The target is a bacterial DsrE/DsrF-like family protein.

Target sequence: MKKILVSLGVSLLLTTSSFADDNSAKGLNIIITSGDAQTQMMGMVLSTMTLKQGKEVNMTLCSNAGDLAIKNTESPKLKPQDKSPKMLLDNLIKNGAKVQVCPLYLPNIEKTESDLIDGVTVAKPNEVASKLLDKNYQNLSY

Starting nanobody, numbered sequentially along the chain: EVQLVESGGGVVQPGGSLRLSCVASRISVSKSAMAWYRQTPGNQRDWLATISPAGSLNYADSVKGRFTVSRDNAKNTVYLQMNSLRPEDTALYYCRDGFDDYWGQGTLVTVSS

Here is the predicted structure of the unmutated complex.
């Protein structure tokens, strides 16, 4: 049901669609640690749906999941769509998700920031902690 | 049905600046992931920058710090401000609606002395 707000003093207000209560979070903070392709894909799909709802995605790739962010690596394609976690990760970045790797990841595999795919940065622990503590975000870990 | 029309391309000297525009019709730029890409002859289109519906900004490493994506919801327009241009920035520049995968026709940028 559309809800129209019109008055003499506020006639500049546009009509609005009837929405569900807008008490939802501003976005999703998701930490992915698993190296398992199906587990990683679930995180990618949920993040994709979050972006499509107009919400923010802050994704941090740690441990074995950090490998997804390294240039020239592949991840397995999964049925039924024949898409991989890395393909969805690429799309997430290009659709506005903020993607970082944990600061422990690169030094422990003897790689540098230049080895990361475009659009991925190294997380700052205090900034990740602040996002995780922000009540306007939902937190999810895989 | 959806149309994205890029403009603002041209010839500029190294170190110069250009501002590209992408006017959208039949979609709202505020409700999609609007992105800029570029293409050189014989190559695939390279992603450069995205503004998400939430206003989140992402940049490819090659342009970070030099290019800025923005939008004007009232004009249904997305912009790419390009500063400190280099000859390797010479390309055909495209606007994209990332959710529904619509592309514009492109606007040519040439950086040469």
């Amino acid at each position: 049901m559309k809800k129209i707000l019109v008055s003499l003093g506020v006639s500049l207000l546009l009509t609005t669609s009837s929405f569900a209560d807008d008490n939802s979070a501003k976005g999703l903070n998701i930490i992915i640690t698993s190296g398992d392709a199906q587990t990683q894909m679930m995180g990618m799909v949920l993040s994709t749906m979050t972006l499509k709802q107009g919400k923010e995605v802050n994704m941090t790739l740690c441990s074995n999941a950090g490998d997804l962010a390294i240039k020239n690596t592949e991840s397995p394609k999964l049925k039924p769509q024949d898409k991989s976690p890395k393909m969805l990760l690429d799309n997430l970045i290009k659709n506005g998700a903020k993607v970082q790797v944990c600061p422990l990841y690169l030094p422990n595999i003897e790689k540098t920031e230049s080895d990361l795919i475009d659009g991925v940065t190294v997380a700052k622990p205090n900034e990740v902690a602040s996002k995780l503590l922000d009540k306007n975000y939902q937190n999810l870990s895989y | 049905e959806v149309q994205l029309v890029e403009s603002g391309g041209g010839v500029v000297q190294p170190g110069g600046s250009l501002r590209l525009s992408c006017v959208a019709s039949r979609i709202s730029v505020s409700k999609s992931a609007m992105a800029w890409y570029r293409q050189t002859p014989g190559n695939q289109r390279d992603w450069l920058a995205t503004i998400s519906p939430a206003g989140s900004l992402n940049y490819a490493d090659s342009v970070k710090g030099r290019f800025t994506v923005s939008r004007d919801n009232a004009k249904n327009t997305v912009y790419l401000q390009m500063n400190s241009l280099r000859p390797e920035d010479t390309a055909l520049y495209y606007c994209r609606d990332g959710f529904d995968d619509y592309w514009g026709q492109g606007t040519l940028v040439t950086v040469s002395s």

All structures and binding outcomes here are computed predictions, not measurements.

## Trial 1: A33S, P53T, G98T

Binder A33 (CDR1) rests against target N95, P53 (CDR2) meets target G54, and G98 (CDR3) grazes target N95. Where all three are replaced, predicted affinity falls sharply. No reliable complex emerges, so the cause cannot be located, and the starting design remains the incumbent.

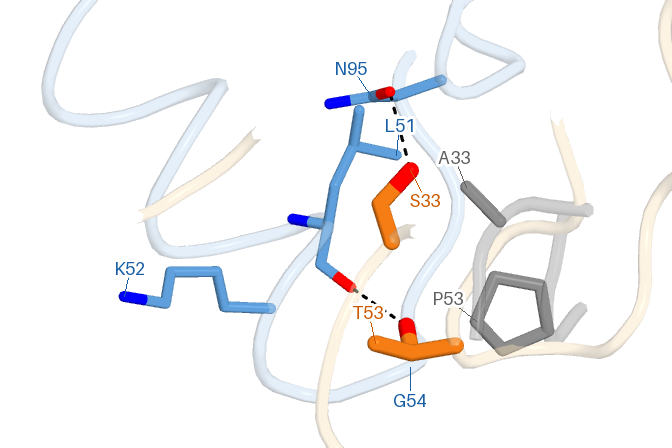
P53T and A33S near target L51, K52, G54 and N95, with old side chains gray, new ones orange and target residues blue. Only one of the repeated predictions is pictured each time, with dashes for its possible hydrogen bonds; only those that persist from model to model count as bonds in the text.

## Trial 2: S56N, Y59K, F99I

In CDR2, binder S56 skims target G96 and K98, and Y59 skims target G119; binder F99 (CDR3) lies against target L51, K52 and N95. With these replacements, the binder is predicted to grip better and becomes the incumbent.

Binder N56 hydrogen-bonds to the target G96 backbone and leans on target K98, K59 forms a backbone-to-backbone bond with target G119, and I99 retains target L51 and N95. Neighbouring contacts shift, and binder L57 loses its bond to target K98. The new hydrogen bonds plausibly outweigh the losses, though no replacement is isolated.

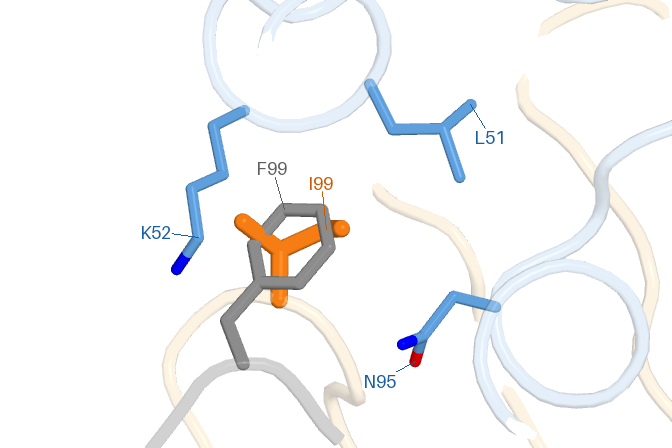
F99I beside target L51, K52 and N95.

## Trial 3: T50S, S52E, G98S

In CDR2, binder T50 hydrogen-bonds to the target K94 backbone and contacts K94 and N95, while S52 adjoins target G96. Binder G98 brushes target N95. Set against the incumbent, the variant is a much weaker predicted binder, without a dependable pose. Serine lacks threonine's methyl group, and glutamate may crowd the target loop.

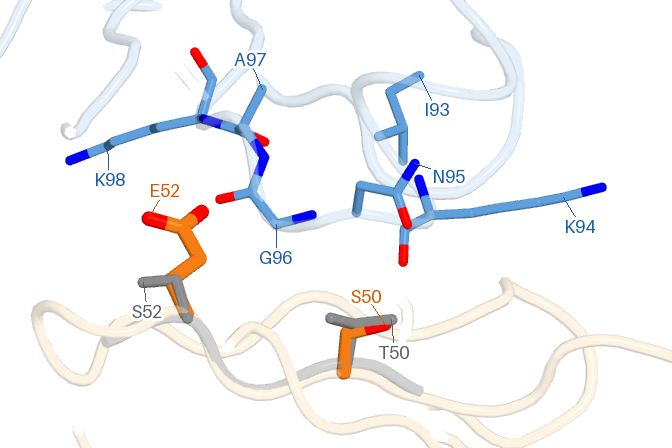
T50S and S52E laid onto the earlier pose, near target K94, N95 and G96.

## Trial 4: S52T, R96S

Binder S52 sits against target G96, and binder R96 (CDR3) only just reaches target N95. For predicted binding, the pair is strongly detrimental, and the complex becomes uncertain. Even an added methyl may fit poorly at position 52, or the arginine may support CDR3.

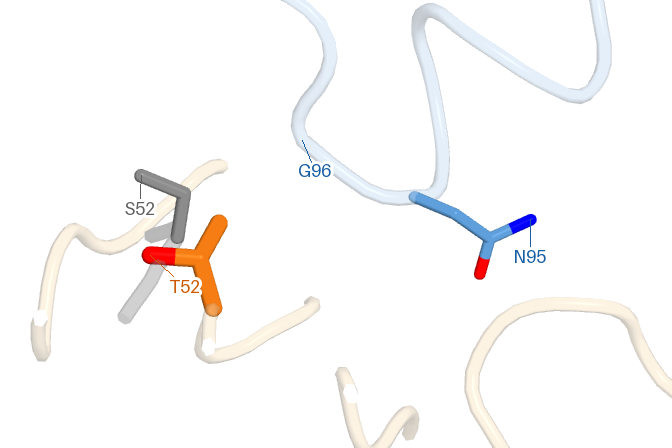
S52T beside target N95 and G96.

## Trial 5: P53V, A54G

In CDR2, binder P53 now has no lasting contact, and A54 touches target E56. For this variant, modelled binding probably improves, and it becomes the incumbent. Binder V53 and G54 only graze target G54 and E56, respectively. These contacts do not explain the gain; a more flexible loop might settle more easily.

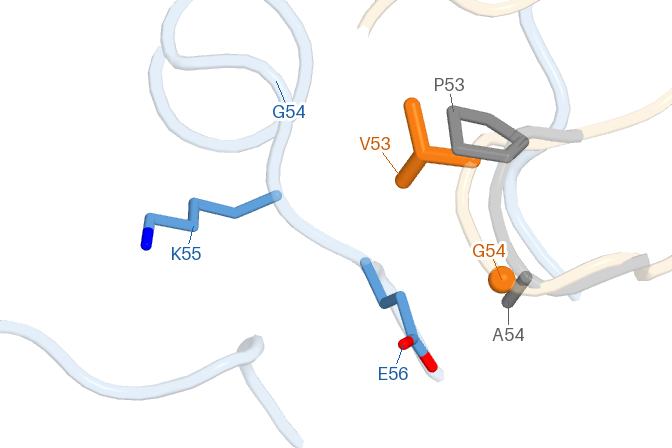
A54G and P53V near target G54, K55 and E56.

## Trial 6: N56W, N58W, I99V

Binder N56 bonds to the target G96 backbone, and N58 (CDR2) to the backbone of target I93 and A97. Binder I99 contacts target L51, K52 and N95. With these replacements, the modelled association seems to deteriorate greatly, leaving no trustworthy pose. Bulky tryptophans probably cannot reproduce the compact amides' hydrogen bonds, and valine offers less surface.

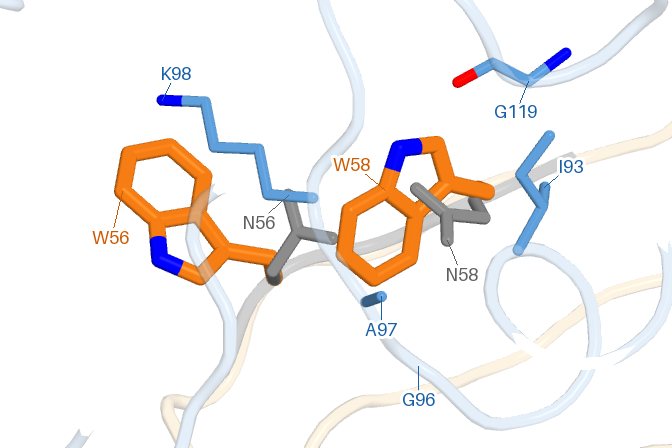
N58W and N56W near target I93, G96, A97 and K98.

## Trial 7: S28T, L57T

Neither binder S28 (CDR1) nor L57 (CDR2) has a persistent target contact. Where both become threonine, predicted affinity is roughly preserved, and the incumbent stays. Neither threonine engages the target, which probably accounts for the tolerance.

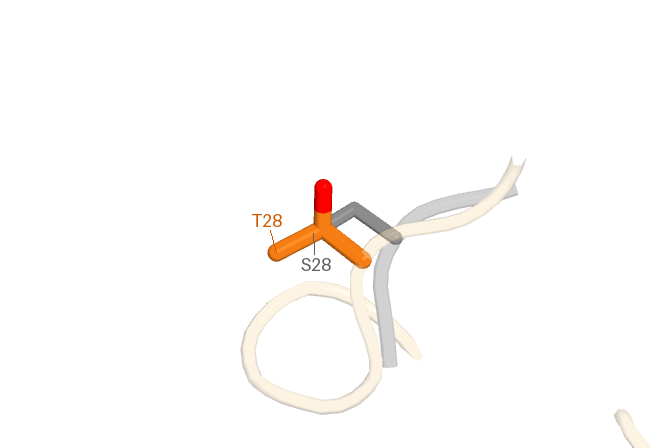
S28T, with no target residue close enough to draw.

## Trial 8: T50S, S52T, N58H

Binder T50 and N58 bond to the target backbone at K94 and at I93 and A97, respectively, while binder S52 abuts target G96. With these replacements, the binder is predicted to grip far worse and finds no convincing placement. Although all three stay polar, their altered shapes may misalign the hydrogen bonds.

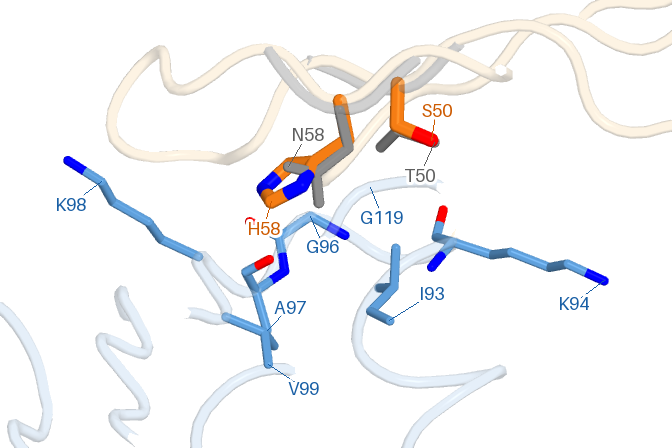
N58H and T50S laid onto the earlier pose, near target I93, K94 and A97.

## Trial 9: V29I, K31D, D100H

Binder V29 (CDR1) and D100 (CDR3) make no consistent contact, and K31 (CDR1) brushes target G54. Set against the incumbent, this variant is a stronger predicted binder, and all three replacements carry forward. The contacts are unchanged and offer no explanation. An acid at binder position 31 might suit the lysine-rich site, but that effect is not isolated.

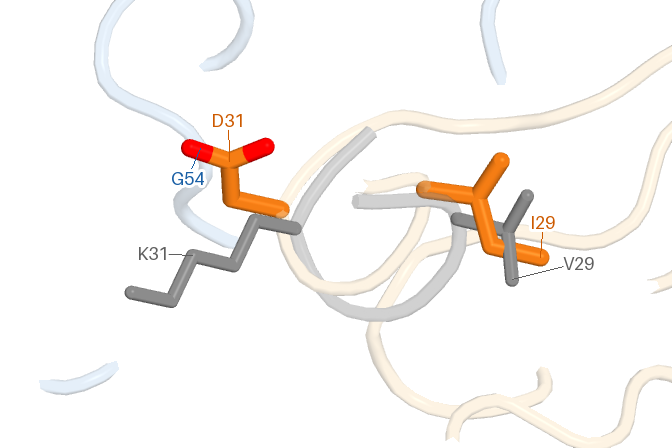
K31D and V29I, with target G54.

## Trial 10: T50V, S52E, N56Y

Binder T50 and N56 bond to the backbone of target K94 and G96, respectively, and binder S52 touches target G96. For predicted binding, the combination is severely detrimental.

Binder V50 and Y56 stay in contact but lose both bonds, and E52 approaches the like-charged target E56. Binder N58 trades its bond to target I93 for one to G119, while framework W47 leaves target I93 and bonds to the K94 backbone. The new bonds apparently cannot offset the lost ones and the repulsion.

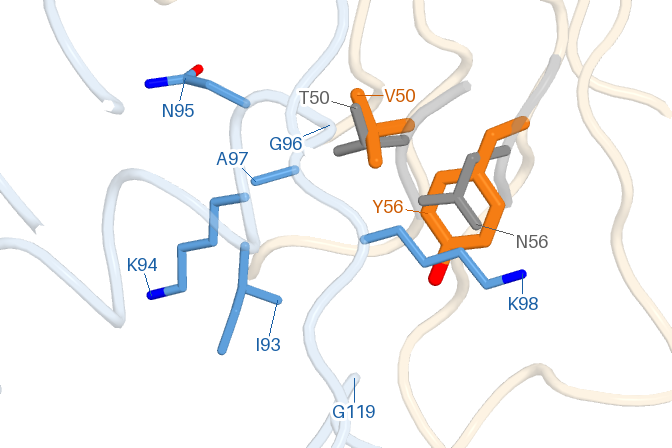
T50V and N56Y near target K94, N95, G96 and K98.

## Trial 11: S52L, N58T, G98N

Binder S52 adjoins target G96, N58 bonds to the backbone of target I93 and A97, and G98 skims target N95. For this variant, computed binding probably deteriorates steeply, and its placement is unresolved. Threonine may be too short to bridge both backbone sites, while the other replacements add bulk.

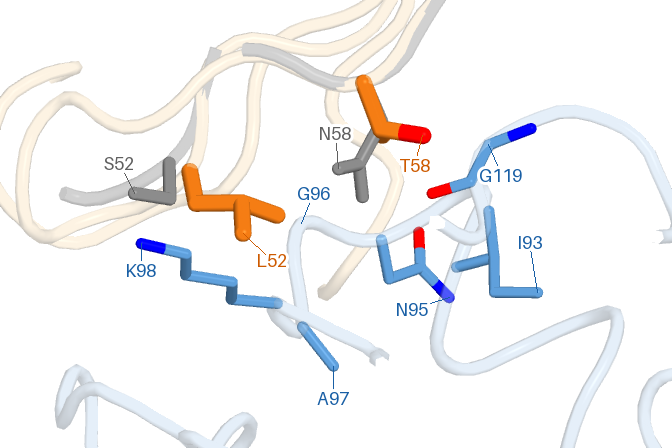
N58T and S52L laid onto the earlier pose, near target I93, G96 and A97.

## Trial 12: A35M, S52G, G98K

Binder A35 (CDR1) and G98 lightly touch target K94 and N95, respectively, and binder S52 meets target G96. With these replacements, the modelled association seems to weaken drastically, with no credible pose. Two long side chains may crowd the target helix, while glycine gives up serine's contact surface.

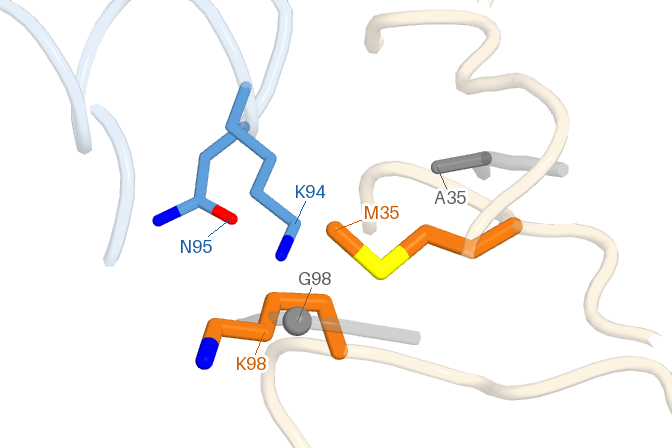
A35M and G98K near target K94 and N95.

## Trial 13: T50M, I99M

Binder T50 bonds to target K94 and touches N95; binder I99 covers target L51, K52 and N95. Where both become methionine, predicted affinity drops steeply.

Binder M99 keeps all its partners, but M50 contacts only target G96. Binder W47 also loses target I93, and N56 its bond to target G96. This points to position 50, where a long side chain without a hydroxyl may unseat its neighbours.

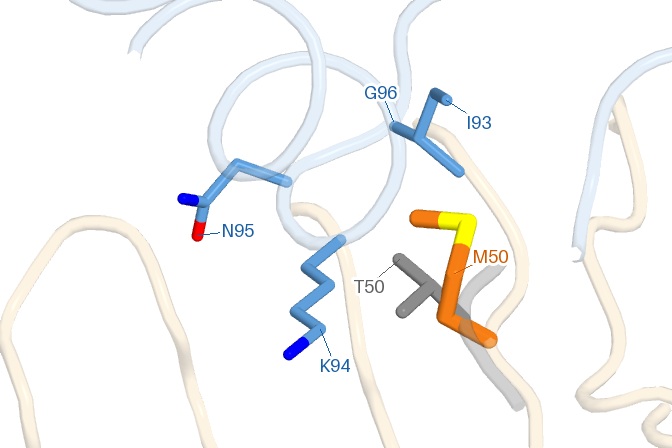
T50M near target I93, K94, N95 and G96.

## Trial 14: D31Y, A33T, S52K

Binder D31 grazes target G54, A33 rests on target N95, and S52 on target G96. With these replacements, the binder is expected to grip much worse, and no reliable pose results. All three add bulk, and the lysine may be repelled by the target's own lysines.

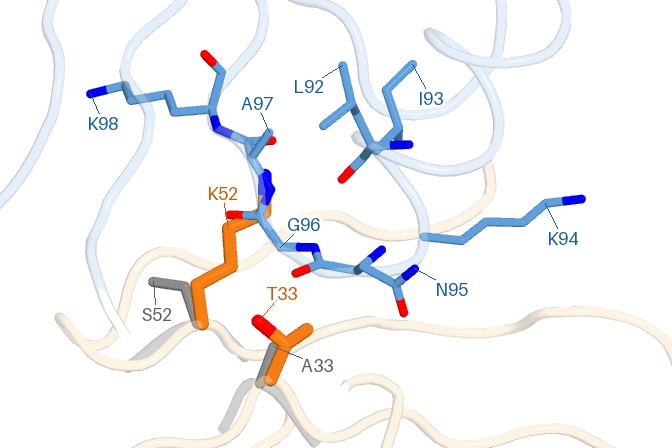
A33T and S52K laid onto the earlier pose, near target K94, N95 and G96.

## Trial 15: D31Y, S52Y, N56D

Binder D31 skims target G54, while binder S52 touches target G96 and N56 bonds to its backbone. Set against the incumbent, the variant is a far weaker predicted binder, of uncertain placement. Aspartate cannot donate a hydrogen bond as asparagine does, and tyrosine may not fit at position 52.

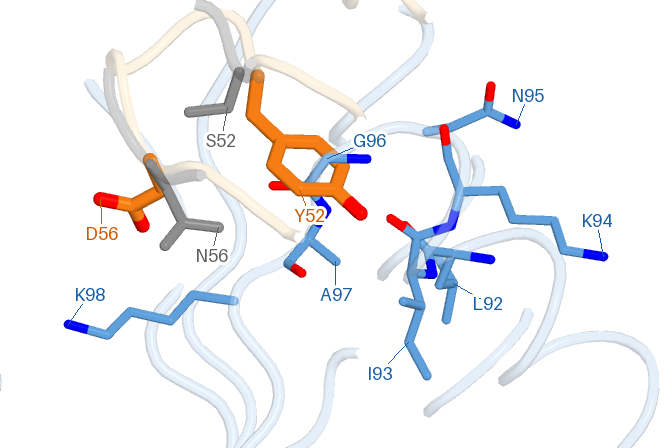
N56D and S52Y laid onto the earlier pose, near target G96, A97 and K98.

## Trial 16: A33S, T50I, N56Q

Binder A33 contacts target N95, and binder T50 and N56 bond to the backbone of target K94 and G96. For predicted binding, these replacements are heavily detrimental.

Binder S33 gains a bond to the target N95 backbone, but I50 and Q56 lose theirs, and W47 parts from target I93. Isoleucine has no hydroxyl, and glutamine probably holds its amide too far out.

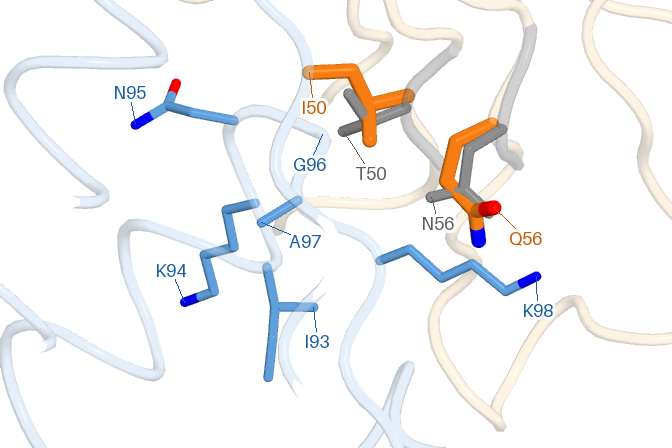
T50I and N56Q near target K94, N95, G96 and K98.

## Trial 17: D31L, G54E, G98E

Binder D31, G54 and G98 lightly touch target G54, E56 and N95, respectively. For this variant, modelled binding probably deteriorates greatly, and no dependable complex forms. Binder E54 may repel target E56, and position 98 may have little room for a side chain.

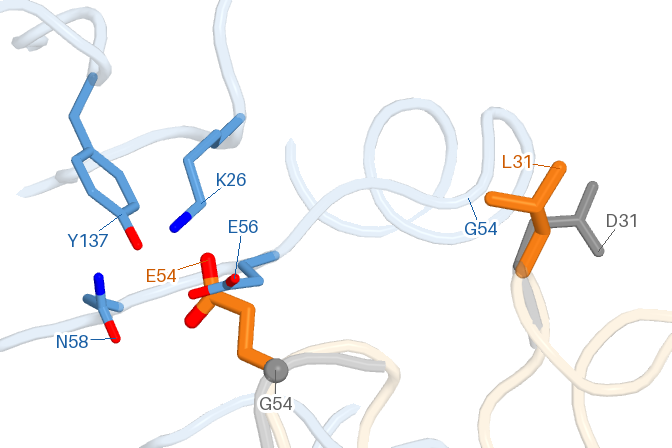
G54E and D31L laid onto the earlier pose, near target K26, G54 and E56.

## The resulting design

The best design is the incumbent from trial 9, carrying V29I, K31D, P53V, A54G, S56N, Y59K, F99I and D100H. It is predicted to bind far better than the start, with a confidently modelled interface.

Final sequence: EVQLVESGGGVVQPGGSLRLSCVASRISISDSAMAWYRQTPGNQRDWLATISVGGNLNKADSVKGRFTVSRDNAKNTVYLQMNSLRPEDTALYYCRDGIHDYWGQGTLVTVSS

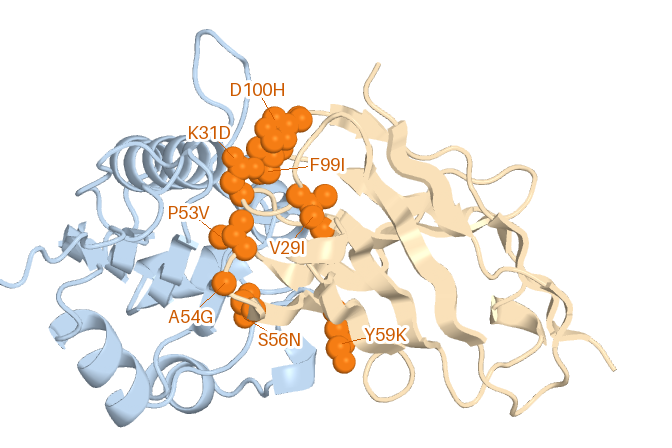
The final complex, with the target pale blue, the binder pale orange and side chains differing from the start as orange spheres.

The predictions favor a binder that hydrogen-bonds to the exposed backbone of target I93 to A97, where a helix ends in a loop. Compact polar side chains supply these bonds: binder T50 to target K94, N56 to G96, and N58 to I93 and A97. Around them, small binder A33 and S52 fit against target N95 and G96. Hydrophobic binder I99 covers target L51, K52 and N95, and aromatic W47 covers target I93, K94 and D118. Binder D61 forms a salt bridge with target K71 and a backbone bond to D118, despite that residue's like charge.

The predictions disfavor hydrophobic or shortened side chains at binder position 50, bulkier or acidic ones at 56, and possibly acids near target E56. Every variant replacing binder T50, S52, N58 or G98 fares much worse, although always with other replacements present, so each position's share remains an inference. Modelled gains come with changes around these residues that leave them intact.